User: The target is an OmpR/PhoB-type domain-containing protein.

Target sequence: MIRIENLTVLPDRRKIFVDGAPVELGYTAMDVLLILIEANGALVTKDELMDRVWPTTIVADNNLRVQICGIRKVMGEHHKLLVCVPGRGYRLLRPVHPVHAASTFVARPDLSQAAR

Starting binder: QSSLSEESYRRIKELFKIPGGLAPYSQRVILEKMDSPGMTEEKFEKLFKIAEQKVIQRKARLAERERFEEREKNQ

Predicted starting complex, target first:
Amino acid sequence: MIRIENLTVLPDRRKIFVDGAPVELGYTAMDVLLILIEANGALVTKDELMDRVWPTTIVADNNLRVQICGIRKVMGEHHKLLVCVPGRGYRLLRPVHPVHAASTFVARPDLSQAAR
Amino acid sequence: QSSLSEESYRRIKELFKIPGGLAPYSQRVILEKMDSPGMTEEKFEKLFKIAEQKVIQRKARLAERERFEEREKNQ
Repeated sequence: MIRIENLTVLPDRRKIFVDGAPVELGYTAMDVLLILIEANGALVTKDELMDRVWPTTIVADNNLRVQICGIRKVMGEHHKLLVCVPGRGYRLLRPVHPVHAASTFVARPDLSQAAR
Repeated sequence: QSSLSEESYRRIKELFKIPGGLAPYSQRVILEKMDSPGMTEEKFEKLFKIAEQKVIQRKARLAERERFEEREKNQ
């Protein structure tokens, strides 16, 4: 489970939720989104995205732009977190670590223990 | 070593040696397809042509990126 503002992404089920409601995202757009999440805010070049998303398919660069557009539409008011770096690639700001995996350095896992 | 000849594997591996040609992920997926059940020499020829086209396309993309970056430094 990955959370970015009001988005929840379930990589294993390939599902995305906005404010808890399921929304549609194309299979290829989900691949792009997951790669950007994996990069944890770092720039992912257009070359890397093209090669990872379409490893044995010939597509034009415009196909990547279509997928990015689809992701931004789902992100709504938070679409600015998906940053285009002209001539280079894309990055997704504010990556969210899985709560279970990232908590080893947190002295207080009290959000689950304290009455919230 | 599925149903494909040793020559088919040699041809694809030579293509993999081209600098800037195919990314490691693409190479892995191509080899997995070559080892899949139902792979034939005819299907391999189609896959090989796609791989050749991807080499050409990627080299062009990387060259264009390098030219763009050089213009950014000059501005």

Model: All structures and outcomes discussed here are computed predictions, not measurements.

User: In the first trial, does glycine in place of the binder's Glu6 bring about stronger binding?

Model: Yes, stronger binding is predicted. Neither residue, in the first helix, steadily touches the target, so any effect is presumably indirect. Elsewhere, the binder's Tyr25 gains a backbone hydrogen bond to the target's Asp51, while its Lys54 leaves the target's Thr56. This design becomes the parent for the next mutations.

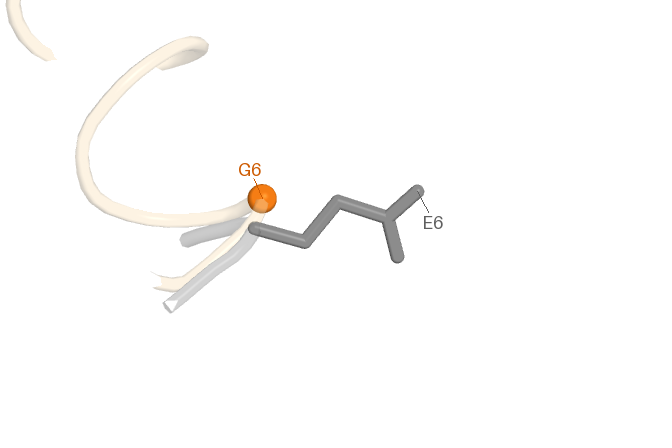
Glycine replaces Glu6, with no target residue near enough to draw; close-ups show old side chains in gray, new ones in orange and target residues in blue. Throughout, dashed lines are the polar contacts of just the one model drawn; the text goes by what most predictions agree on, which may be fewer bonds.

User: Do phenylalanine in place of Leu62 and asparagine in place of Phe68 strengthen or weaken the complex?

Model: They weaken the modelled complex greatly, so the parent stays. In the third helix, Phe62 still rests against the target's Asp47, but Asn68 loses the ring's contact with the target's Pro86 and Gly87. The binder's Tyr25 and Ser26 also lose their backbone hydrogen bonds to the target's Asp51, despite new salt bridges elsewhere. Losing the ring may matter, but the mutations aren't separated.

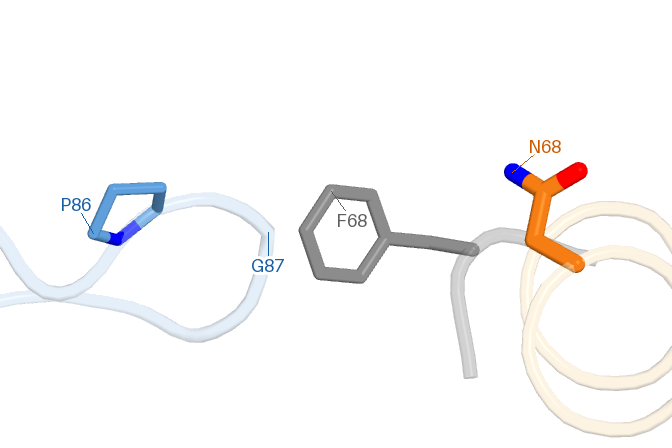
Asparagine replaces Phe68, shown with the target's Pro86 and Gly87.

User: Say whether glycine in place of Ala23, tryptophan in place of Tyr25 and serine in place of Arg65 hurt or help binding.

Model: They are predicted to help, and all are carried forward. Gly23, in a loop, only grazes the target's Asp51, where alanine sat snugly. Trp25, in the second helix, keeps contact with the target's Asp51 and Arg52 but leaves Pro55. Serine removes a positive charge from beside the target's Arg88. Relieved repulsion is a plausible reason, though no single mutation can take the credit.

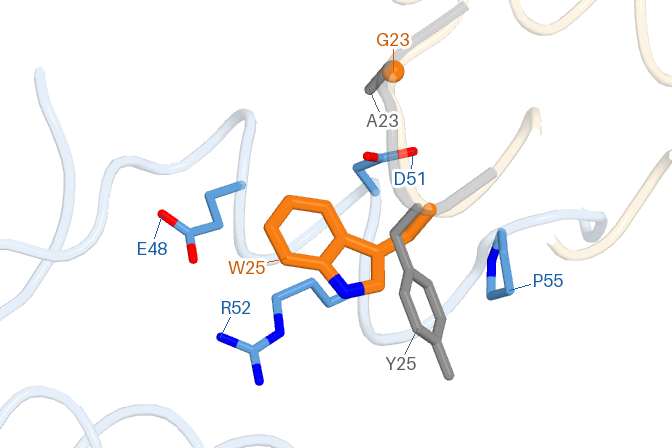
Tryptophan replaces Tyr25 and glycine replaces Ala23, shown with the target's Asp51, Arg52 and Pro55.

User: Imagine the parent with tyrosine in place of Trp25 and leucine in place of Lys33. How would its affinity compare?

Model: Predicted affinity is roughly unchanged, and neither is kept. Tyrosine makes the same contacts as tryptophan with the target's Asp51 and Arg52, so either ring seems to serve. Leu33 hardly reaches the target's Thr56, which lysine lay against, while the binder's Glu69 gains a salt bridge to the target's Arg88.

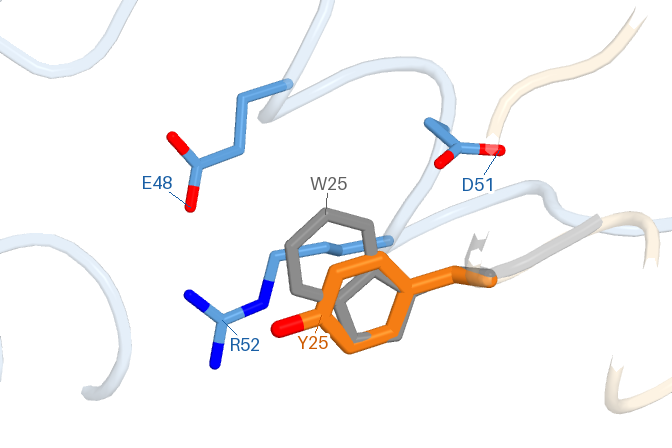
Tyrosine replaces Trp25, shown with the target's Glu48, Asp51 and Arg52.

User: Would a variant with arginine in place of Lys54 and glutamine in place of Arg61 bind more weakly or more strongly?

Model: Much more weakly, by prediction, so the parent stays. Lys54 hydrogen-bonds to the backbone of the target's Trp54 and Thr57, whereas arginine only leans on its Ile58. Gln61 hydrogen-bonds to the target's Asp61 but gives up arginine's salt bridge to Asp47 and its contact with Lys46 and Met50. Either change could be responsible, but positive charge alone apparently doesn't reproduce lysine's fit.

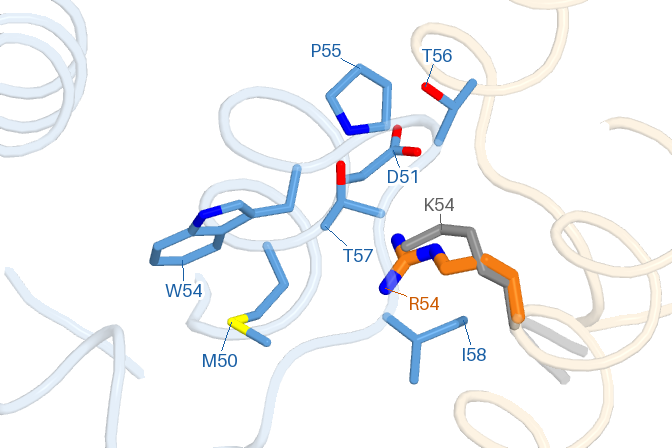
Arginine replaces Lys54, shown with the target's Trp54, Pro55, Thr57 and Ile58.

User: With asparagine in place of Leu62, does the binder bind more or less avidly?

Model: Less avidly, the prediction says, and the mutation is dropped. Leucine lies against the target's Asp47, while asparagine scarcely meets it, and the binder's neighboring Arg61 stops nestling against that residue too. Although aspartate is charged, a nonpolar side chain seems useful here, perhaps by covering its carbon atoms and supporting the neighbor.

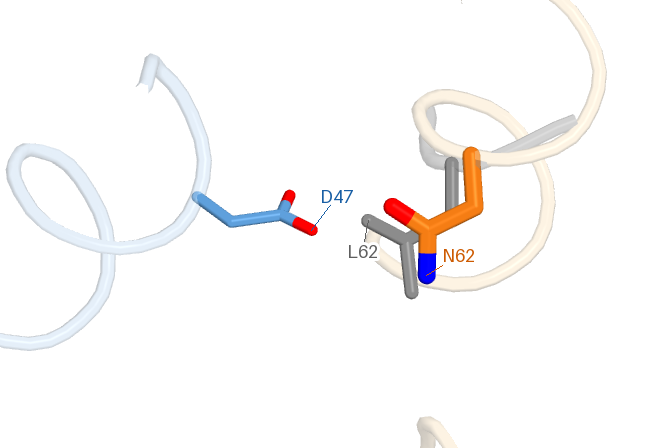
Asparagine replaces Leu62 near the target's Asp47, with the old binder laid onto the new pose.

User: Does histidine in place of Phe68 give stronger binding?

Model: No, predicted binding about matches the parent's, and phenylalanine stays. Histidine covers the target's Pro86 and Gly87 as phenylalanine does. Proline and glycine offer an exposed surface for a flat ring, and a smaller, more polar one appears sufficient.

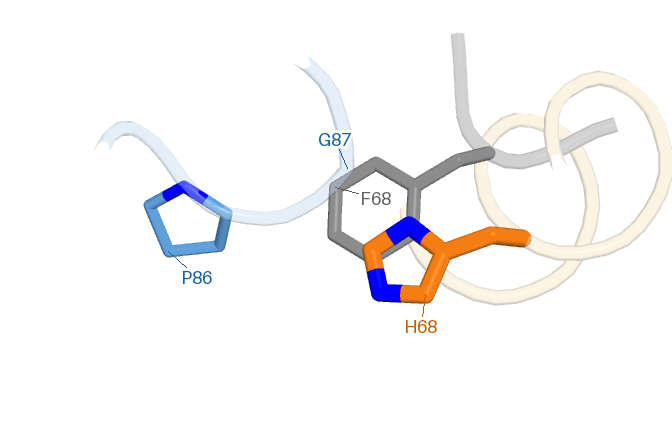
Histidine replaces Phe68, shown with the target's Pro86 and Gly87.

User: Do isoleucine in place of Gln53 and tyrosine in place of Arg61 strengthen or weaken the complex?

Model: They strengthen the predicted complex, and both enter the parent. Ile53 meets the target's Ile58 as glutamine did, now pairing two nonpolar side chains. Tyr61 gives up the salt bridge to the target's Asp47 but stays against Lys46, Asp47 and Met50, and hydrogen-bonds to its Asp61. The binder's Glu64 also gains a salt bridge to the target's Lys46, and its Ser65 a hydrogen bond to Arg88. The credit can't be divided, but position 61 evidently need not be charged.

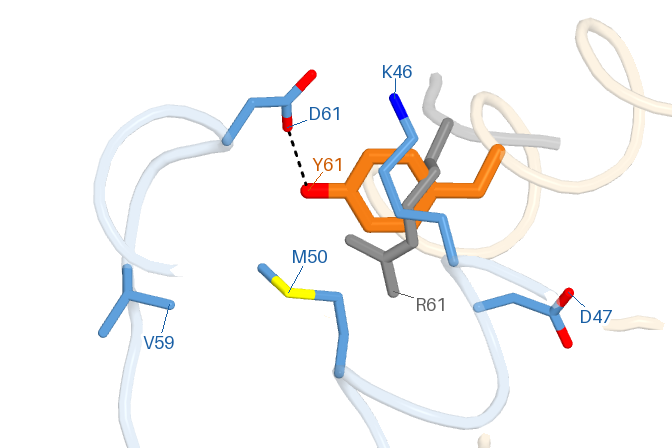
Tyrosine replaces Arg61, shown with the target's Lys46, Asp47, Met50 and Asp61.

User: Do phenylalanine in place of Trp25, arginine in place of Glu64 and aspartate in place of Ser65 hurt or help?

Model: They hurt predicted binding badly and are discarded. Phe25 preserves tryptophan's contacts and adds the target's Pro55. Arg64 trades the salt bridge with the target's Lys46 for one with its Asp61. Asp65 loses serine's hydrogen bond and barely reaches the target's Arg88, despite their opposite charges. The lost contacts point toward positions 64 and 65, though that is an inference.

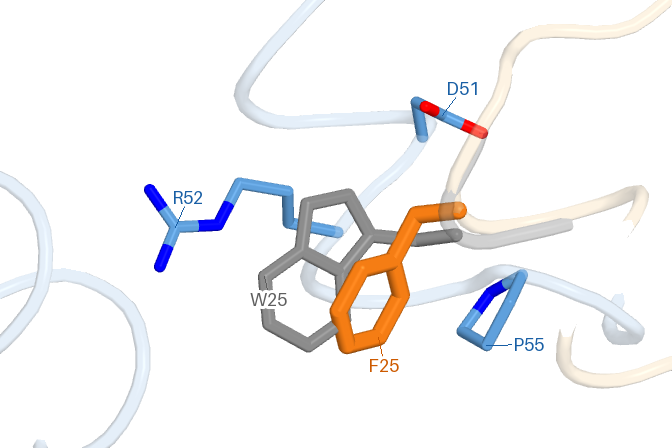
Phenylalanine replaces Trp25, shown with the target's Asp51, Arg52 and Pro55.

User: Suppose the only differences are isoleucine in place of Leu47 and arginine in place of Glu69. How does affinity compare?

Model: Computed affinity is comparable, and the parent stays. Ile47 loses leucine's contact with the target's Thr56. Arg69 lies against the target's Arg88 as glutamate did, now bringing like charges together. Both changes look unfavorable, so the contacts don't explain the tolerance.

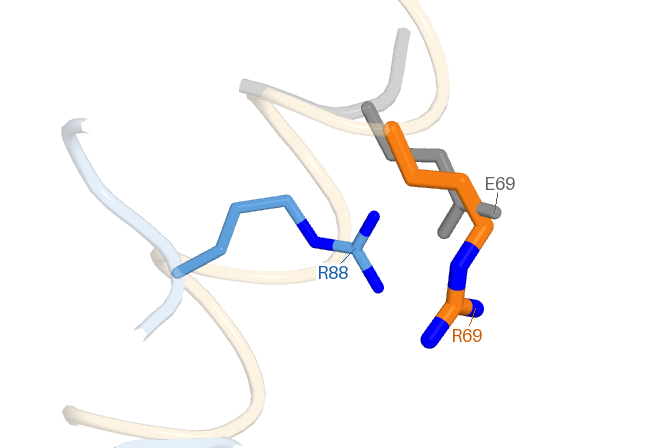
Arginine replaces Glu69, shown with the target's Arg88.

User: Would isoleucine in place of Lys33 make binding weaker or stronger?

Model: Probably neither, as the predictions are roughly equal, and lysine stays. Both side chains reach from the second helix to the target's Thr56. Together with the earlier leucine variant, this suggests the position has little need for a charge.

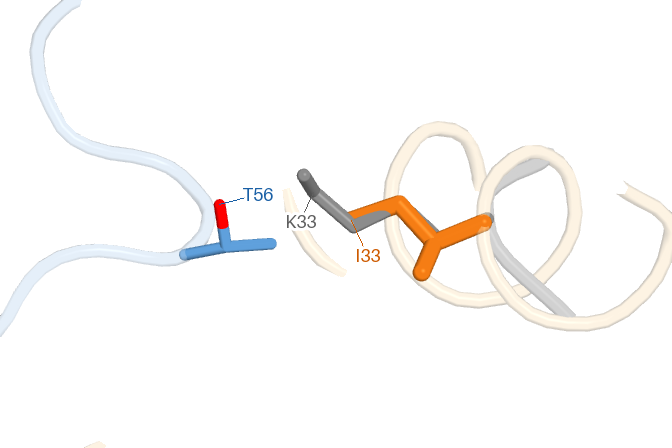
Isoleucine replaces Lys33, shown with the target's Thr56.

User: After putting arginine in place of Glu64 alone, is binding more or less avid?

Model: Less avid in the prediction, so glutamate stays. Glu64 forms a salt bridge with the target's Lys46 and rests on its Gly87. Arginine loses the bridge and only brushes the glycine, suggesting that an acid suits this spot. The drop is smaller than when phenylalanine and aspartate accompanied it, so those probably added to that loss.

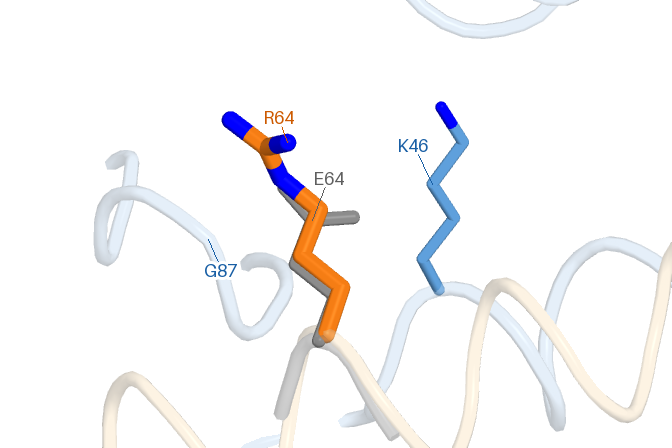
Arginine replaces Glu64, shown with the target's Lys46 and Gly87.

User: Do asparagine in place of Ile30 and tyrosine in place of Phe68 bring about stronger binding?

Model: No, predicted binding weakens sharply, and neither is kept. The variant has no reliable pose, so its contacts are unknown. In the parent, Ile30 hardly touches the target's Thr56, while Phe68 covers its Pro86, Gly87 and Arg88. Asparagine might destabilize the binder's second helix, or tyrosine's hydroxyl might fit poorly; the trial can't distinguish these.

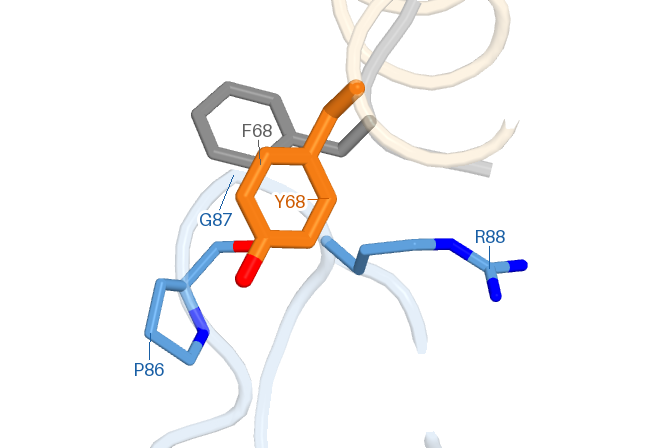
Tyrosine replaces Phe68 near the target's Pro86, Gly87 and Arg88, with the variant laid onto the parent's pose.

User: Does valine in place of Ile50 strengthen or weaken the complex?

Model: It does neither in the model, and isoleucine stays. Valine is one carbon smaller but still fits against the target's Thr56 and Ile58. Either branched, nonpolar side chain seems adequate for this patch.

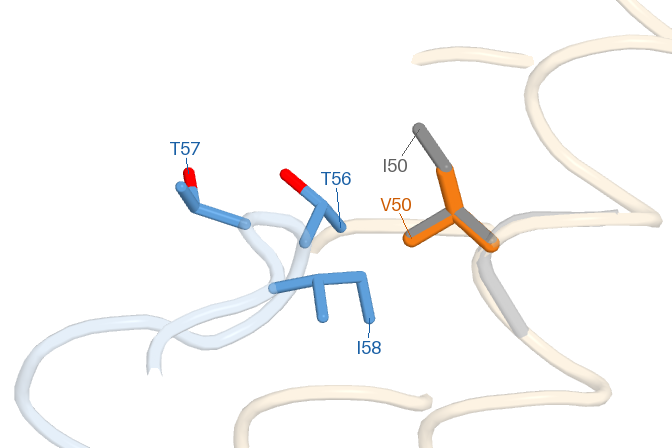
Valine replaces Ile50, shown with the target's Thr56, Thr57 and Ile58.

User: Say whether asparagine in place of Gly23, methionine in place of Gln57 and glutamine in place of Arg58 hurt or help.

Model: They are predicted to hurt severely, leaving no trustworthy pose, and the parent stays. Gly23 only skims the target's Asp51, but Gln57 hydrogen-bonds to the backbone of its Val59 and Arg58 forms a salt bridge with its Asp47. Methionine's side chain can't donate that bond and glutamine lacks the charge, which could explain the loss without ruling out asparagine.

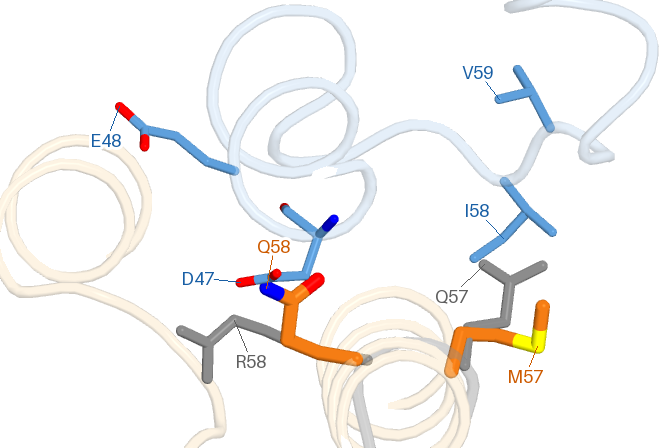
Methionine replaces Gln57 and glutamine replaces Arg58 near the target's Asp47 and Val59, with the variant laid onto the parent's pose.

User: Imagine glutamate in place of Ile50, methionine in place of Lys54 and methionine in place of Glu64. How would affinity compare?

Model: Expected affinity is far lower, with no dependable pose, so none is kept. Judging from the parent, glutamate would put a charge against the target's Thr56 and nonpolar Ile58. Met54 lacks the amino group that bonds to the target's backbone, and Met64 can't form a salt bridge with the target's Lys46. Any of these could contribute.

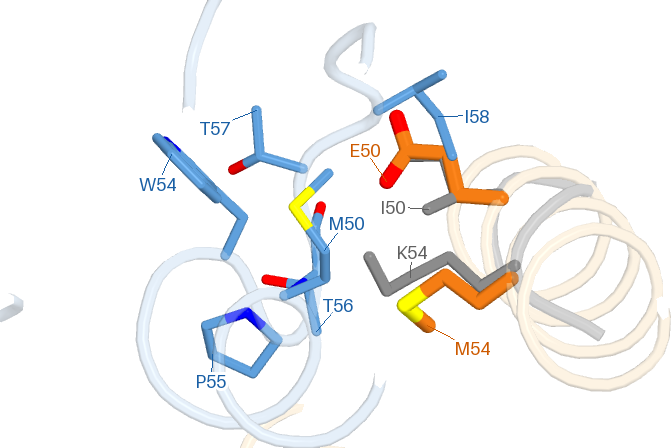
Methionine replaces Lys54 and glutamate replaces Ile50 near the target's Trp54, Thr56, Thr57 and Ile58, with the variant laid onto the parent's pose.

User: Would glutamine in place of Ser26, histidine in place of Leu62 and tyrosine in place of Ser65 make binding weaker or stronger?

Model: Far weaker, the model suggests, and the parent stays. Gln26 keeps the hydrogen bond to the backbone of the target's Pro55 but loses serine's bonds to Asp51, and the binder's Trp25 loses hold of Asp51 too. His62 hydrogen-bonds to the target's Asp47 where leucine lay against it. Tyr65 settles on the target's Gly87 and forfeits the bond to Arg88. The new contacts apparently don't make up for the old, though no mutation is isolated.

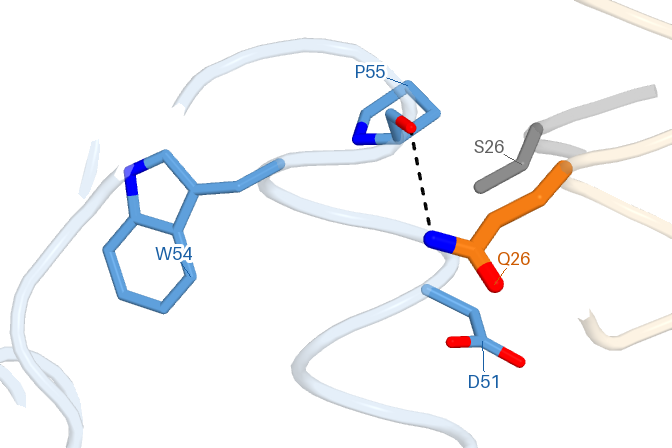
Glutamine replaces Ser26, shown with the target's Asp51, Trp54 and Pro55.

User: With phenylalanine in place of Lys54, alanine in place of Leu62 and aspartate in place of Glu64, is binding more or less avid?

Model: Much less avid by prediction, with no credible pose, and all are dropped. Phenylalanine can't make lysine's hydrogen bonds to the target's backbone, alanine offers less cover for the target's Asp47, and the shorter aspartate may not reach its Lys46. Their shares of the loss are unknown.

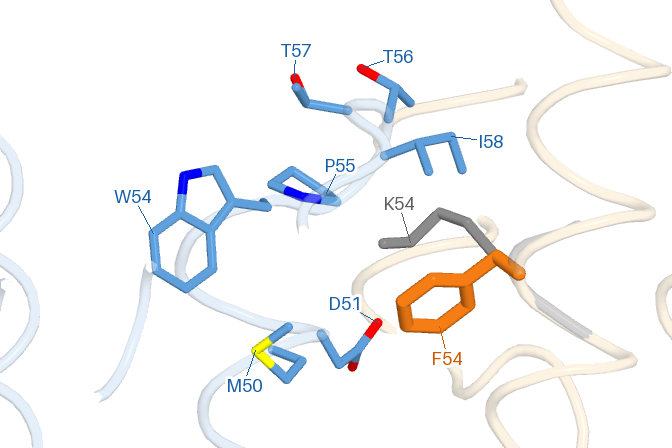
Phenylalanine replaces Lys54 near the target's Trp54, Pro55, Thr57 and Ile58, with the variant laid onto the parent's pose.

User: Which design comes out best overall?

Model: The parent carrying Gly6, Gly23, Trp25, Ile53, Tyr61 and Ser65. It is predicted to bind far better than the start, with a confidently modelled interface.

Final binder: QSSLSGESYRRIKELFKIPGGLGPWSQRVILEKMDSPGMTEEKFEKLFKIAEIKVIQRKAYLAESERFEEREKNQ

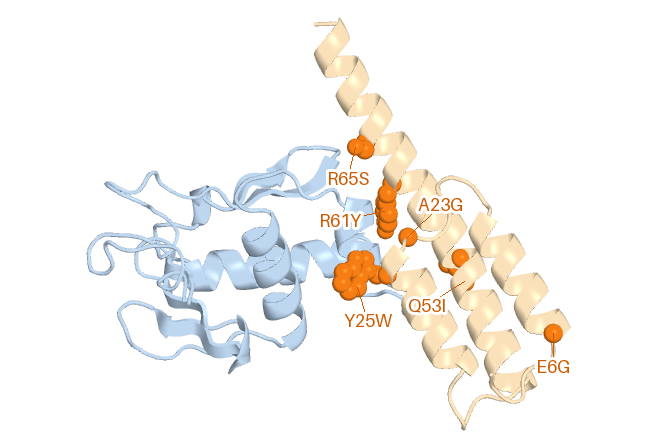
The whole final complex, with the target pale blue, the binder pale orange and side chains that differ from the start as orange spheres.

User: What does this target want from a binder?

Model: The predictions favor a ring at binder position 25 and serine at 26 against the target's Asp51, with nonpolar side chains at 29, 50 and 53 along its Pro55, Thr56 and Ile58. They favor the binder's Lys54 and Gln57 bonding to that loop's backbone and its Arg58 pairing with the target's Asp47, though these are only ever changed alongside other residues.

Further along the third helix, the favored set is tyrosine at 61 over the target's Met50, leucine at 62 against its Asp47, glutamate at 64 facing Lys46, serine at 65 beside Arg88, and phenylalanine or histidine at 68 over Pro86 and Gly87. Binder positions 33, 47 and 69 look tolerant.

The clearest things to avoid are asparagine at 62 and arginine at 64, each predicted to weaken binding on its own. Replacing Lys54 also looks risky, since every variant that does so fares far worse in the predictions.